The starting design is a 69-residue minibinder, a short strand followed by three helices, and the modelling cannot place it reliably on its target, the CRISPR-associated endoribonuclease Cas2 from Cyanobacteriota. All structures and binding effects here are computed, not measured.

Target sequence: MLVLITYDIPDNKRRTKLATFLEGYGRRVQKSVFECFLTQAEMQELHRRIQRRVNPDEDNVRFYWLTPQSVAKSLAIGSDPPTPPPNVYII

Starting design: QVILYNMSPRALETLKALERGEVLSERDKHILRAILHYQLQRIREREPAAMVRRARRVFRRIYRRMRAQ

Structure prediction before any mutation:
């Protein structure tokens, strides 16, 4: 499933740290937008971890859960449309 | 072989750059460490113990290469 994570965080340090953290979970598709292909359990854990990294008085973070059908119909300009990143084998 | 799940394009490029012998920035090293930690969690949840042991061995090799830079 695709989780679209968008955020508006005024503090530069918190914003940069959250972006670096999110690079481990998904693809940064815009300055403050990540596309994360997660299970429901992974999304719930990510939501808990992000809660500890933001100030709810100043920061806004939104999580949108997109069904596979919605993902398949999604379009993009200037980049590829949302697709699950491949699984990769390494030695 | 070790499977990595849903590798972001940046994660994969960073790993390939290290494989090519390119020197990673400190920021890219931090990102790659975070990615490997999360990948190990994904592998533990999806793979038998033999794959988890293999992944730990491969990831140790990657960590050593980053440290040697």
């Amino acid at each position: 499933m695709l989780v679209l994570i968008t955020y508006d965080i005024p503090d530069n340090k918190r914003r940069t740290k959250l972006a670096t953290f999110l690079e481990g979970y998904g693809r940064r598709v815009q300055k403050s937008v990540f596309e994360c292909f997660l299970t429901q359990a992974e999304m719930q854990e990510l939501h808990r971890r992000i809660q500890r990294r933001v100030n709810p008085d100043e920061d806004n973070v939104r999580f949108y859960w997109l069904t596979p059908q919605s993902v398949a119909k999604s379009l993009a300009i200037g980049s590829d449309p949302p697709t699950p990143p491949p699984n990769v084998y390494i030695i | 072989q070790v499977i990595l799940y849903n590798m972001s394009p940046r994660a994969l490029e960073t790993l390939k750059a290290l494989e090519r012998g390119e020197v990673l920035s400190e920021r890219d090293k931090h990102i790659l460490r975070a990615i490997l930690h999360y990948q190990l969690q994904r592998i533990r949840e999806r793979e038998p113990a033999a794959m988890v042991r293999r992944a730990r061995r491969v990831f140790r090799r990657i960590y050593r290469r980053m440290r040697a830079q």

Is Q1R with V58K predicted to mature affinity? Binder Gln1, at the N-terminus, and Val58, in the third helix, have no reliable contacts to read. No, the pair erodes predicted affinity and is dropped. This variant also lacks a settled pose, so contacts cannot explain the loss.

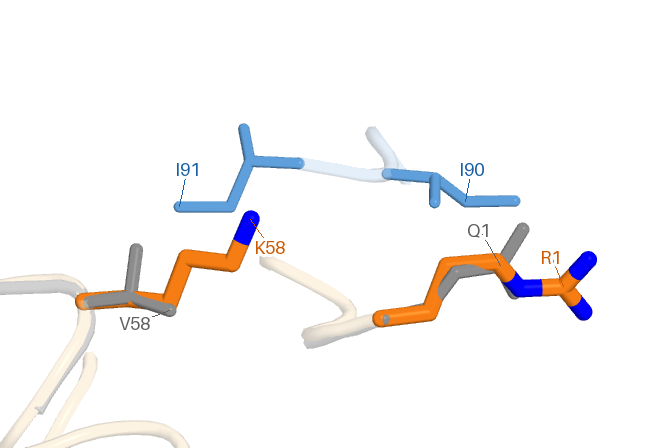
Q1R and V58K near target Ile90 and Ile91, with the old binder laid onto the new pose, old side chains gray, new ones orange and target residues blue. These views use one predicted model apiece and draw its polar contacts as dashes; the description keeps to bonds found in a majority of the models.

Should Y38L be expected to gain binding? Binder Tyr38 sits in the second helix, with no dependable placement against the target. Yes, the predicted gain is large, and this becomes the working design. The binder now has a defined pose, with its Leu38 against target Tyr25 and Glu42. A compact hydrophobic side chain probably fits where the longer tyrosine cannot.

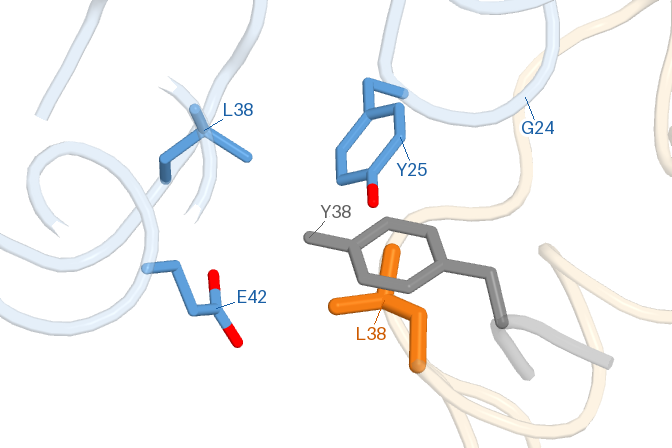
Y38L with target Gly24, Tyr25, Leu38 and Glu42.

Is V58P favourable or unfavourable for modelled binding? Binder Val58 now rests on target Ile90 and Ile91. Strongly unfavourable. Proline keeps only the Ile91 contact, while binder Leu15 leaves Ile90 and binder Arg10 loses its salt bridge to target Glu23. Lacking a backbone NH, proline probably distorts the third helix and unsettles its neighbours.

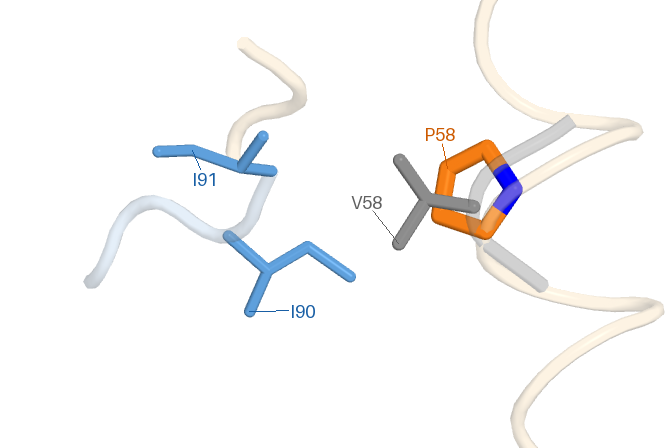
V58P beside target Ile90 and Ile91.

How does Y5I with R61Y look for binding? Binder Tyr5, in the strand, grazes target Asn87, and Arg61, in the third helix, hydrogen-bonds to the backbone of target Ile91. Very poor: predicted binding deteriorates sharply. No reliable pose remains. Losing the arginine's hydrogen bond may matter, but either mutation could be responsible.

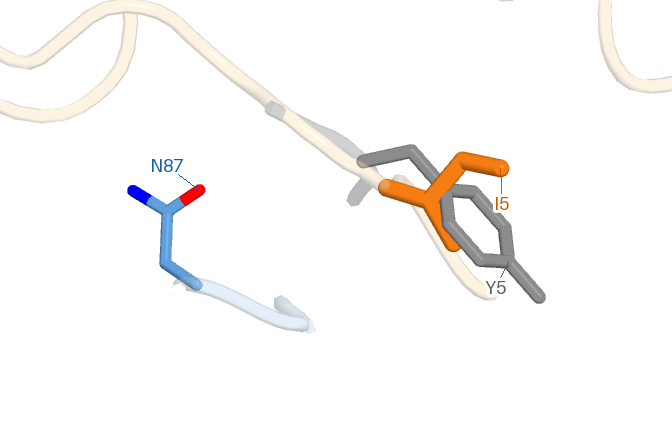
Y5I beside target Asn87.

Would V2I with M7W count as affinity-maturing? Binder Val2, in the strand, pairs backbones with target Ile90, while Met7, in the following loop, does so with target Pro86 and touches Val88. No, computed affinity erodes severely. The binder loses its defined pose. Crowding by the bulky tryptophan is plausible, though its effect is not isolated.

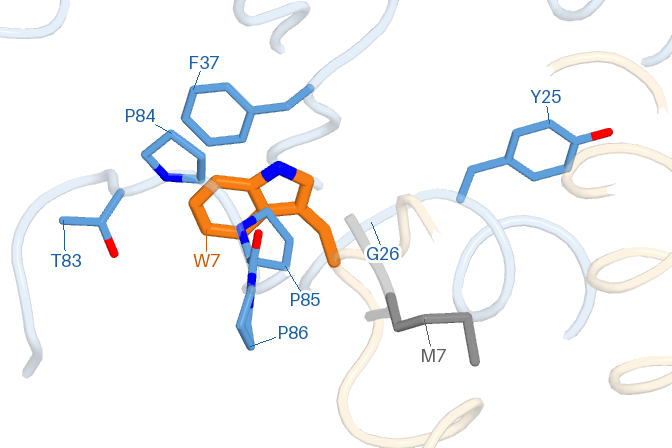
M7W, laid onto the earlier design's pose, with target Tyr25, Gly26, Phe37 and Thr83 to Pro86.

Should R10E be considered a gain-of-binding variant? Binder Arg10, in the first helix, lies against target Glu23 and forms a salt bridge with it. No, it is predicted to lose binding. Glu10 makes no steady contact, and binder Ser8 loses its hold on target Glu23 and Gly26. Repulsion between the glutamates is the likely cause, and a new salt bridge from binder Arg27 to Glu23 does not compensate.

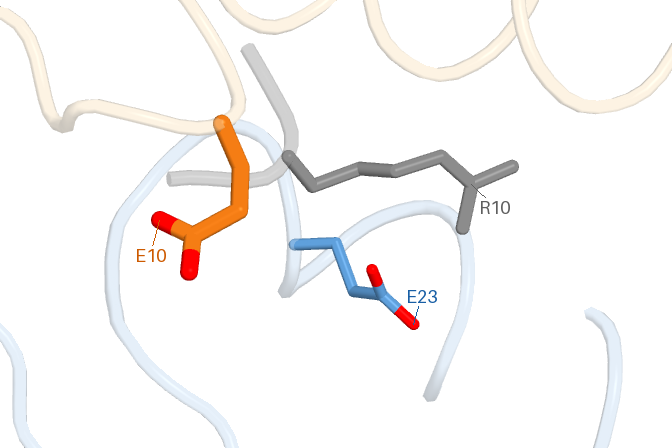
R10E beside target Glu23.

Is I3F with R27T favourable or unfavourable? Binder Ile3, in the strand, contacts target Asn87 and Tyr89, and binder Arg27, in the second helix, meets target Thr20. Unfavourable for predicted binding. Phe3 keeps the old partners and adds target Val88, and Thr27 still reaches Thr20, so the contacts do not account for the decline.

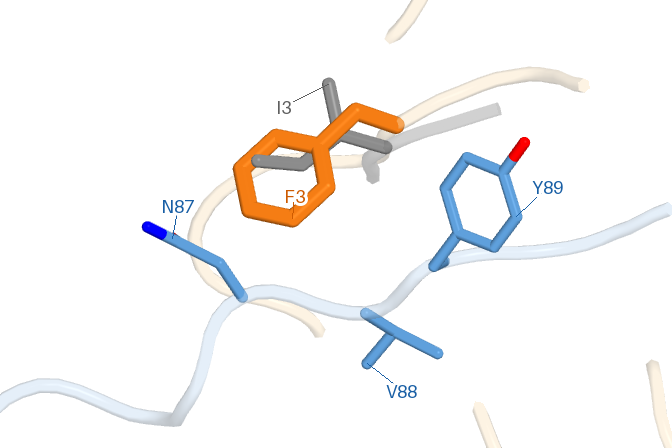
I3F with target Asn87, Val88 and Tyr89.

How does M7I look for binding? Binder Met7 makes a backbone hydrogen bond to target Pro86 and leans on Val88. Unremarkable, with modelled binding about the same, so methionine stays. Isoleucine preserves these contacts, and binder Asn6 gains a hydrogen bond to target Asn87. Another medium-sized hydrophobic residue apparently serves this loop equally well.

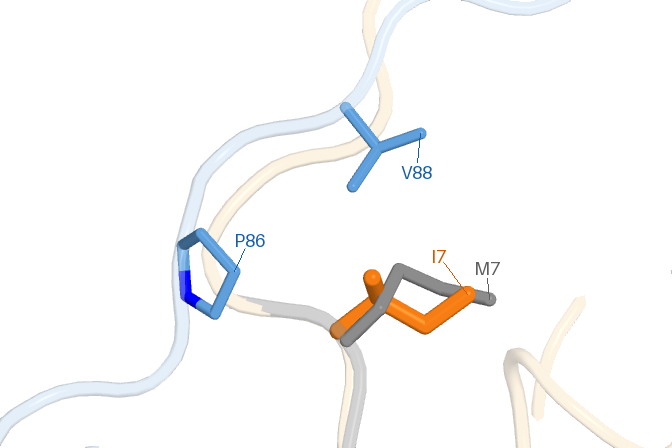
M7I with target Pro86 and Val88.

Is S8D expected to mature affinity? Binder Ser8, just before the first helix, hydrogen-bonds to the backbone of target Glu23 and nestles against Gly26. No, it erodes predicted affinity. Asp8 only brushes target Arg27, and binder Arg10 stops packing against Glu23 and comes close to the like charge of target Arg27. Aspartate cannot donate a hydrogen bond as serine's hydroxyl does, and its charge probably sits badly near Glu23.

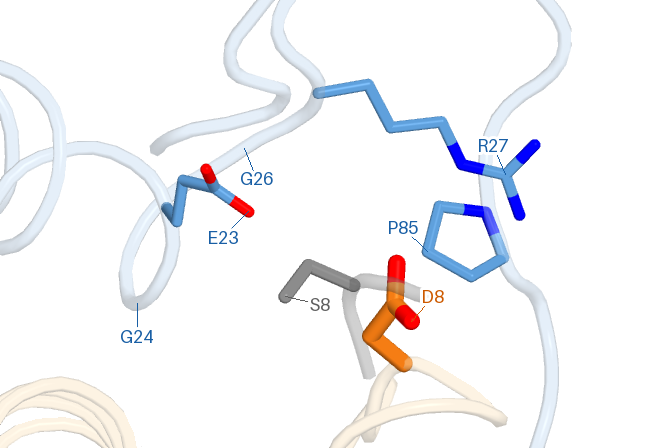
S8D with target Glu23, Gly24, Gly26, Arg27 and Pro85.

Does L4F gain binding in the model? Binder Leu4, in the strand, pairs backbones with target Val88 and packs against Val88 and Ile90. No, it loses predicted binding. Phe4 keeps the backbone bond and the Ile90 contact but no longer packs against Val88. Binder Val58 also leaves Ile90, and the Arg10 salt bridge breaks, suggesting that the rigid ring displaces its surroundings.

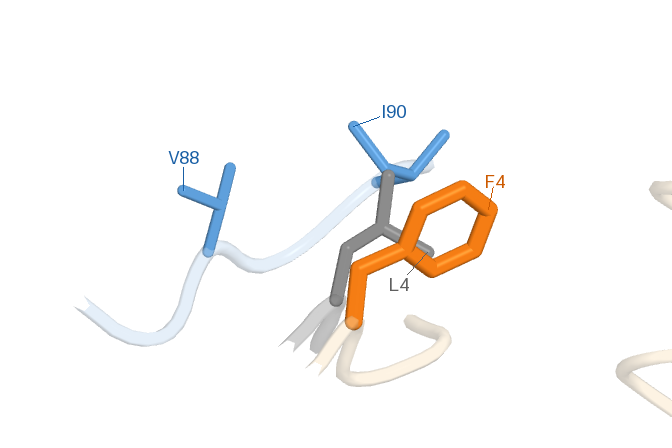
L4F with target Val88 and Ile90.

Is I35N favourable or unfavourable for binding? Binder Ile35, in the second helix, lies over target Gly24. Highly favourable in the prediction, and it joins Y38L in the working design. Asn35 still covers Gly24 and now hydrogen-bonds to its backbone. Binder Pro9 gains contact with target Arg27, although binder Met7 gives up target Pro86 and Val88. Glycine leaves its backbone accessible, so an amide probably satisfies a polar group that isoleucine merely covers.

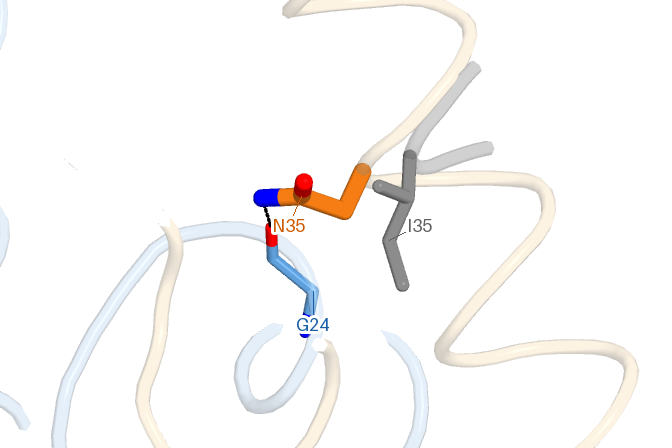
I35N beside target Gly24.

How does I31V look for binding? Binder Ile31, in the second helix, sits against target Thr20 and Glu23. Unremarkable: computed binding hardly moves, and isoleucine stays. Valine reaches the same residues, and binder Arg10 gains a salt bridge to Glu23. The extra methyl group of isoleucine seems dispensable.

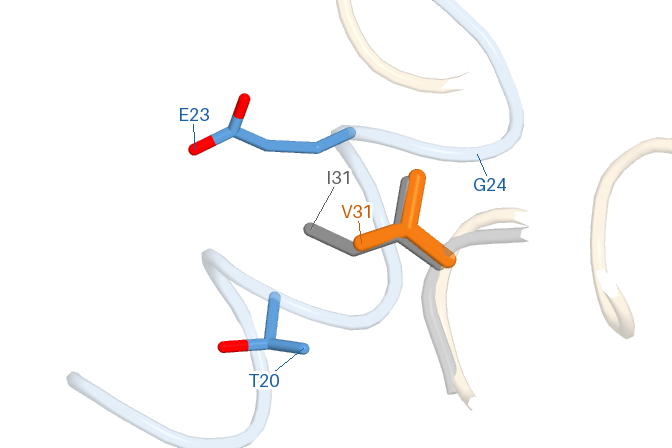
I31V with target Thr20, Glu23 and Gly24.

Would S8Y be an affinity-maturing mutation? In the working design, Ser8 hydrogen-bonds to the backbone of target Glu23 and touches Tyr25 and Gly26. No, predicted affinity falls steeply. Tyr8 bonds instead to the backbones of target Gly26 and Arg27, and the pose shifts, with the binder strand slipping one residue along the target's. The ring is probably too large for serine's niche.

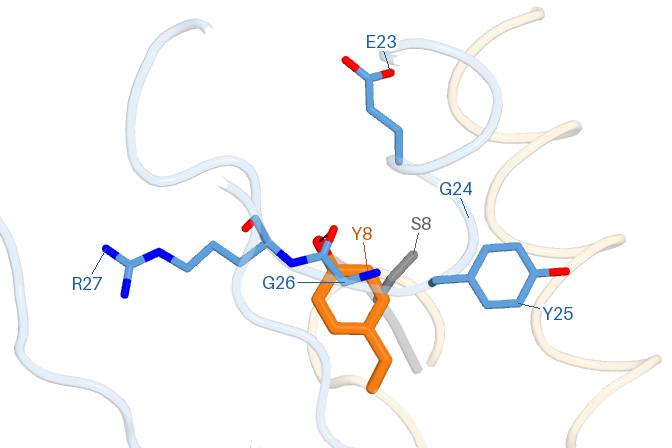
S8Y with target Glu23 through Arg27.

Should I3V be expected to gain binding? Binder Ile3 still lies against target Asn87 and Tyr89. No, the predicted effect is neutral, and the mutation is not kept. Valine holds the same contacts, as might be expected of another beta-branched residue well suited to a strand.

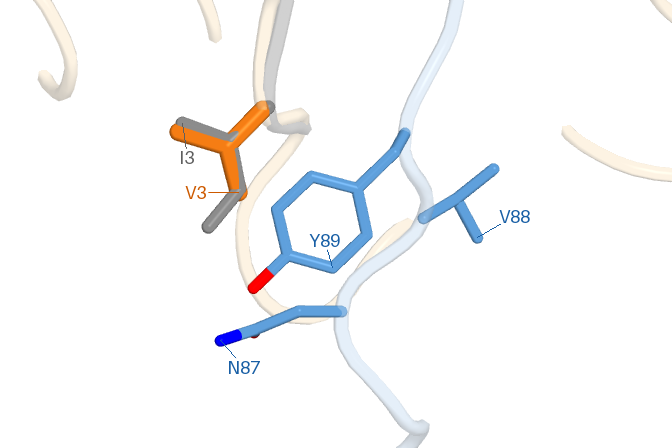
I3V with target Asn87, Val88 and Tyr89.

Is I3A with H30D favourable or unfavourable? Binder Ile3 contacts target Asn87 and Tyr89, while binder His30, in the second helix, only skims target Thr20. Favourable for modelled binding, and both mutations enter the working design. Ala3 lightly touches target Val88, Tyr89 and Ile90, and Asp30 remains marginal at Thr20. The strand changes register: binder Val2 now pairs with target Ile91 instead of Ile90, and binder Leu4 with target Tyr89 instead of Val88. The smaller alanine may permit this, but neither mutation is tested alone. The same pairing appears with S8Y, so it does not guarantee a gain.

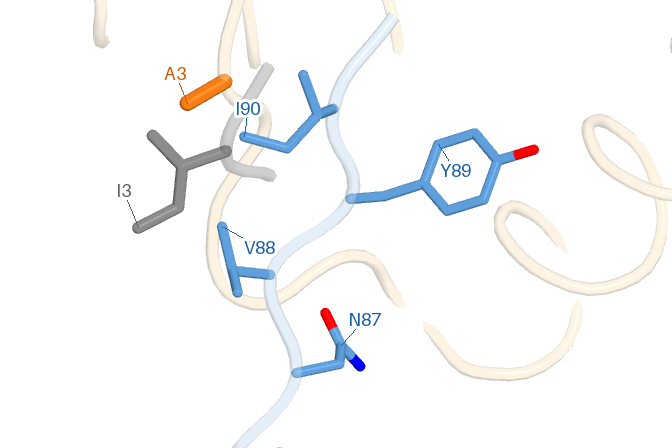
I3A with target Asn87 through Ile90.

How does L15N with D30Y look for binding? Binder Leu15, in the first helix, now rests on target Tyr89, and binder Asp30 grazes target Thr20. Poor: predicted binding deteriorates. Asn15 scarcely reaches target Tyr89 and Ile91, whereas Tyr30 spreads over target Lys17, Thr20 and Phe21 and hydrogen-bonds to Arg53. Lost hydrophobic packing at position 15 may outweigh these additions, though the effects cannot be separated.

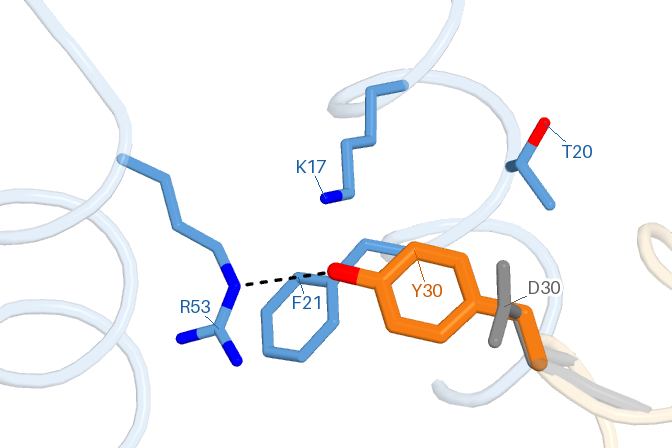
D30Y with target Lys17, Thr20, Phe21 and Arg53.

Is Y5R with L15V predicted to mature affinity? Binder Tyr5 now lies on target Val88, and binder Leu15 on target Tyr89. No, computed affinity stays flat, and the working design is unchanged. Val15 keeps the Tyr89 contact, Arg5 only brushes target Asn87 and Val88, and binder Asn6 leaves target Pro85. A smaller hydrophobic residue seems adequate at position 15, at least in this pairing.

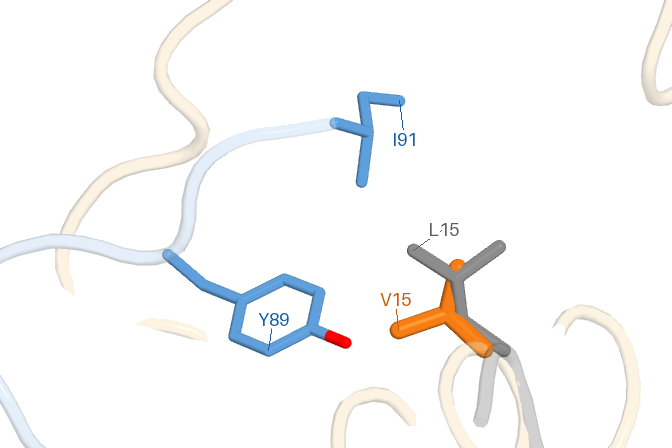
L15V with target Tyr89 and Ile91.

Should S8L be considered a gain-of-binding variant? Binder Ser8 still hydrogen-bonds to the backbone of target Glu23 and sits against Tyr25 and Gly26. No, it is predicted to lose binding, and serine stays. Leu8 contacts target Gly24, Tyr25 and Gly26, but its side chain cannot make the hydrogen bond. Binder Pro9, Arg10 and Leu15 also lose their respective contacts with target Arg27, Glu23 and Tyr89, suggesting that the larger residue nudges the first helix away.

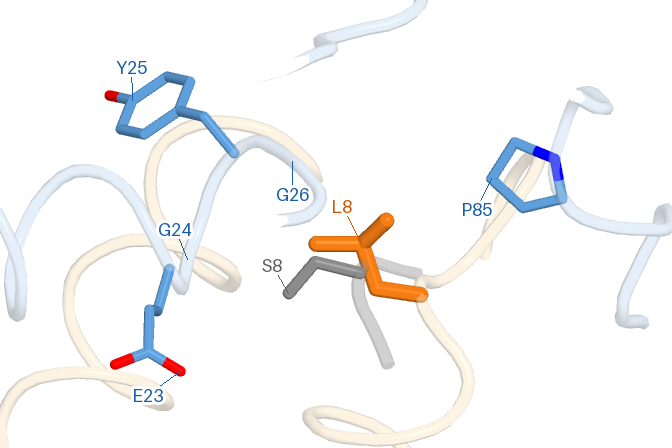
S8L with target Glu23, Gly24, Tyr25, Gly26 and Pro85.

Is Y5R with A34V favourable or unfavourable for binding? Binder Tyr5 contacts target Val88, and binder Ala34, in the second helix, tucks against target Phe21 and Tyr25. Neither; predicted binding is about level, and the pair is not kept. Arg5 again makes only light contact. Val34 adds target Gly24, but binder His37, Leu38 and Gln41 lose their respective contacts with target Arg49, Leu38 and Ala41. The extra bulk may lift the later part of the helix, trading contacts without a net gain.

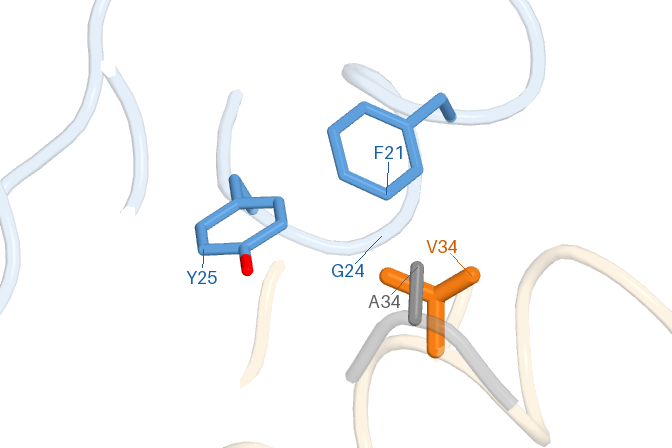
A34V with target Phe21, Gly24 and Tyr25.

The best design overall carries Y38L, I35N, I3A and H30D. It has a confidently modelled interface and is predicted to bind far better than the start.

Final design: QVALYNMSPRALETLKALERGEVLSERDKDILRANLHLQLQRIREREPAAMVRRARRVFRRIYRRMRAQ

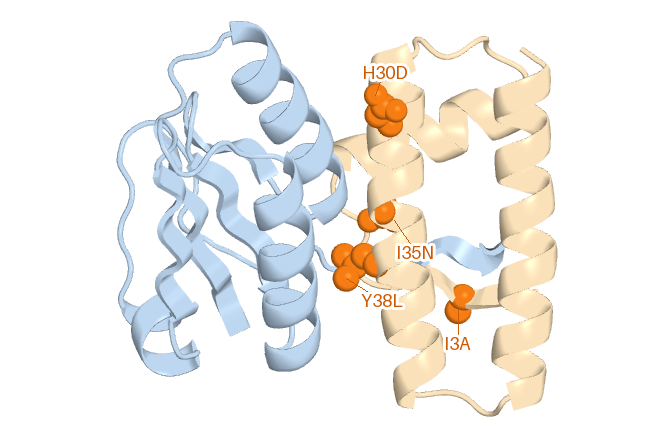
The whole final complex, with the target pale blue, the binder pale orange and the side chains that differ from the start shown as orange spheres.

The predictions favour a binder that lays a helix across target Thr20 to Tyr25 and on towards Glu42, while pairing a strand with the target's C-terminal residues, Asn87 to Ile91. On that helix, the clearest preferences are leucine over tyrosine at binder position 38, against target Tyr25, Leu38 and Glu42, and asparagine at 35, hydrogen-bonding to the backbone of target Gly24. Small or medium hydrophobic residues suit binder positions 31 and 34. Binder Gln41 and Arg42 add polar contacts around target Glu42, though no variant tests them.

In the binder's strand, the predictions favour leucine over phenylalanine at position 4, and alanine at 3 when accompanied by aspartate at 30. Serine is preferred at 8, where it is small enough to fit and can bond to the backbone of target Glu23, and arginine is preferred to glutamate at 10, beside the same target residue. Aliphatic side chains at binder positions 15 and 58 cover target Tyr89 and Ile91. The changes to avoid are bulk or negative charge at 8, an acid at 10, proline at 58 and, less certainly, tryptophan at 7 or a polar residue at 15. Extra contacts alone do not ensure better predicted binding.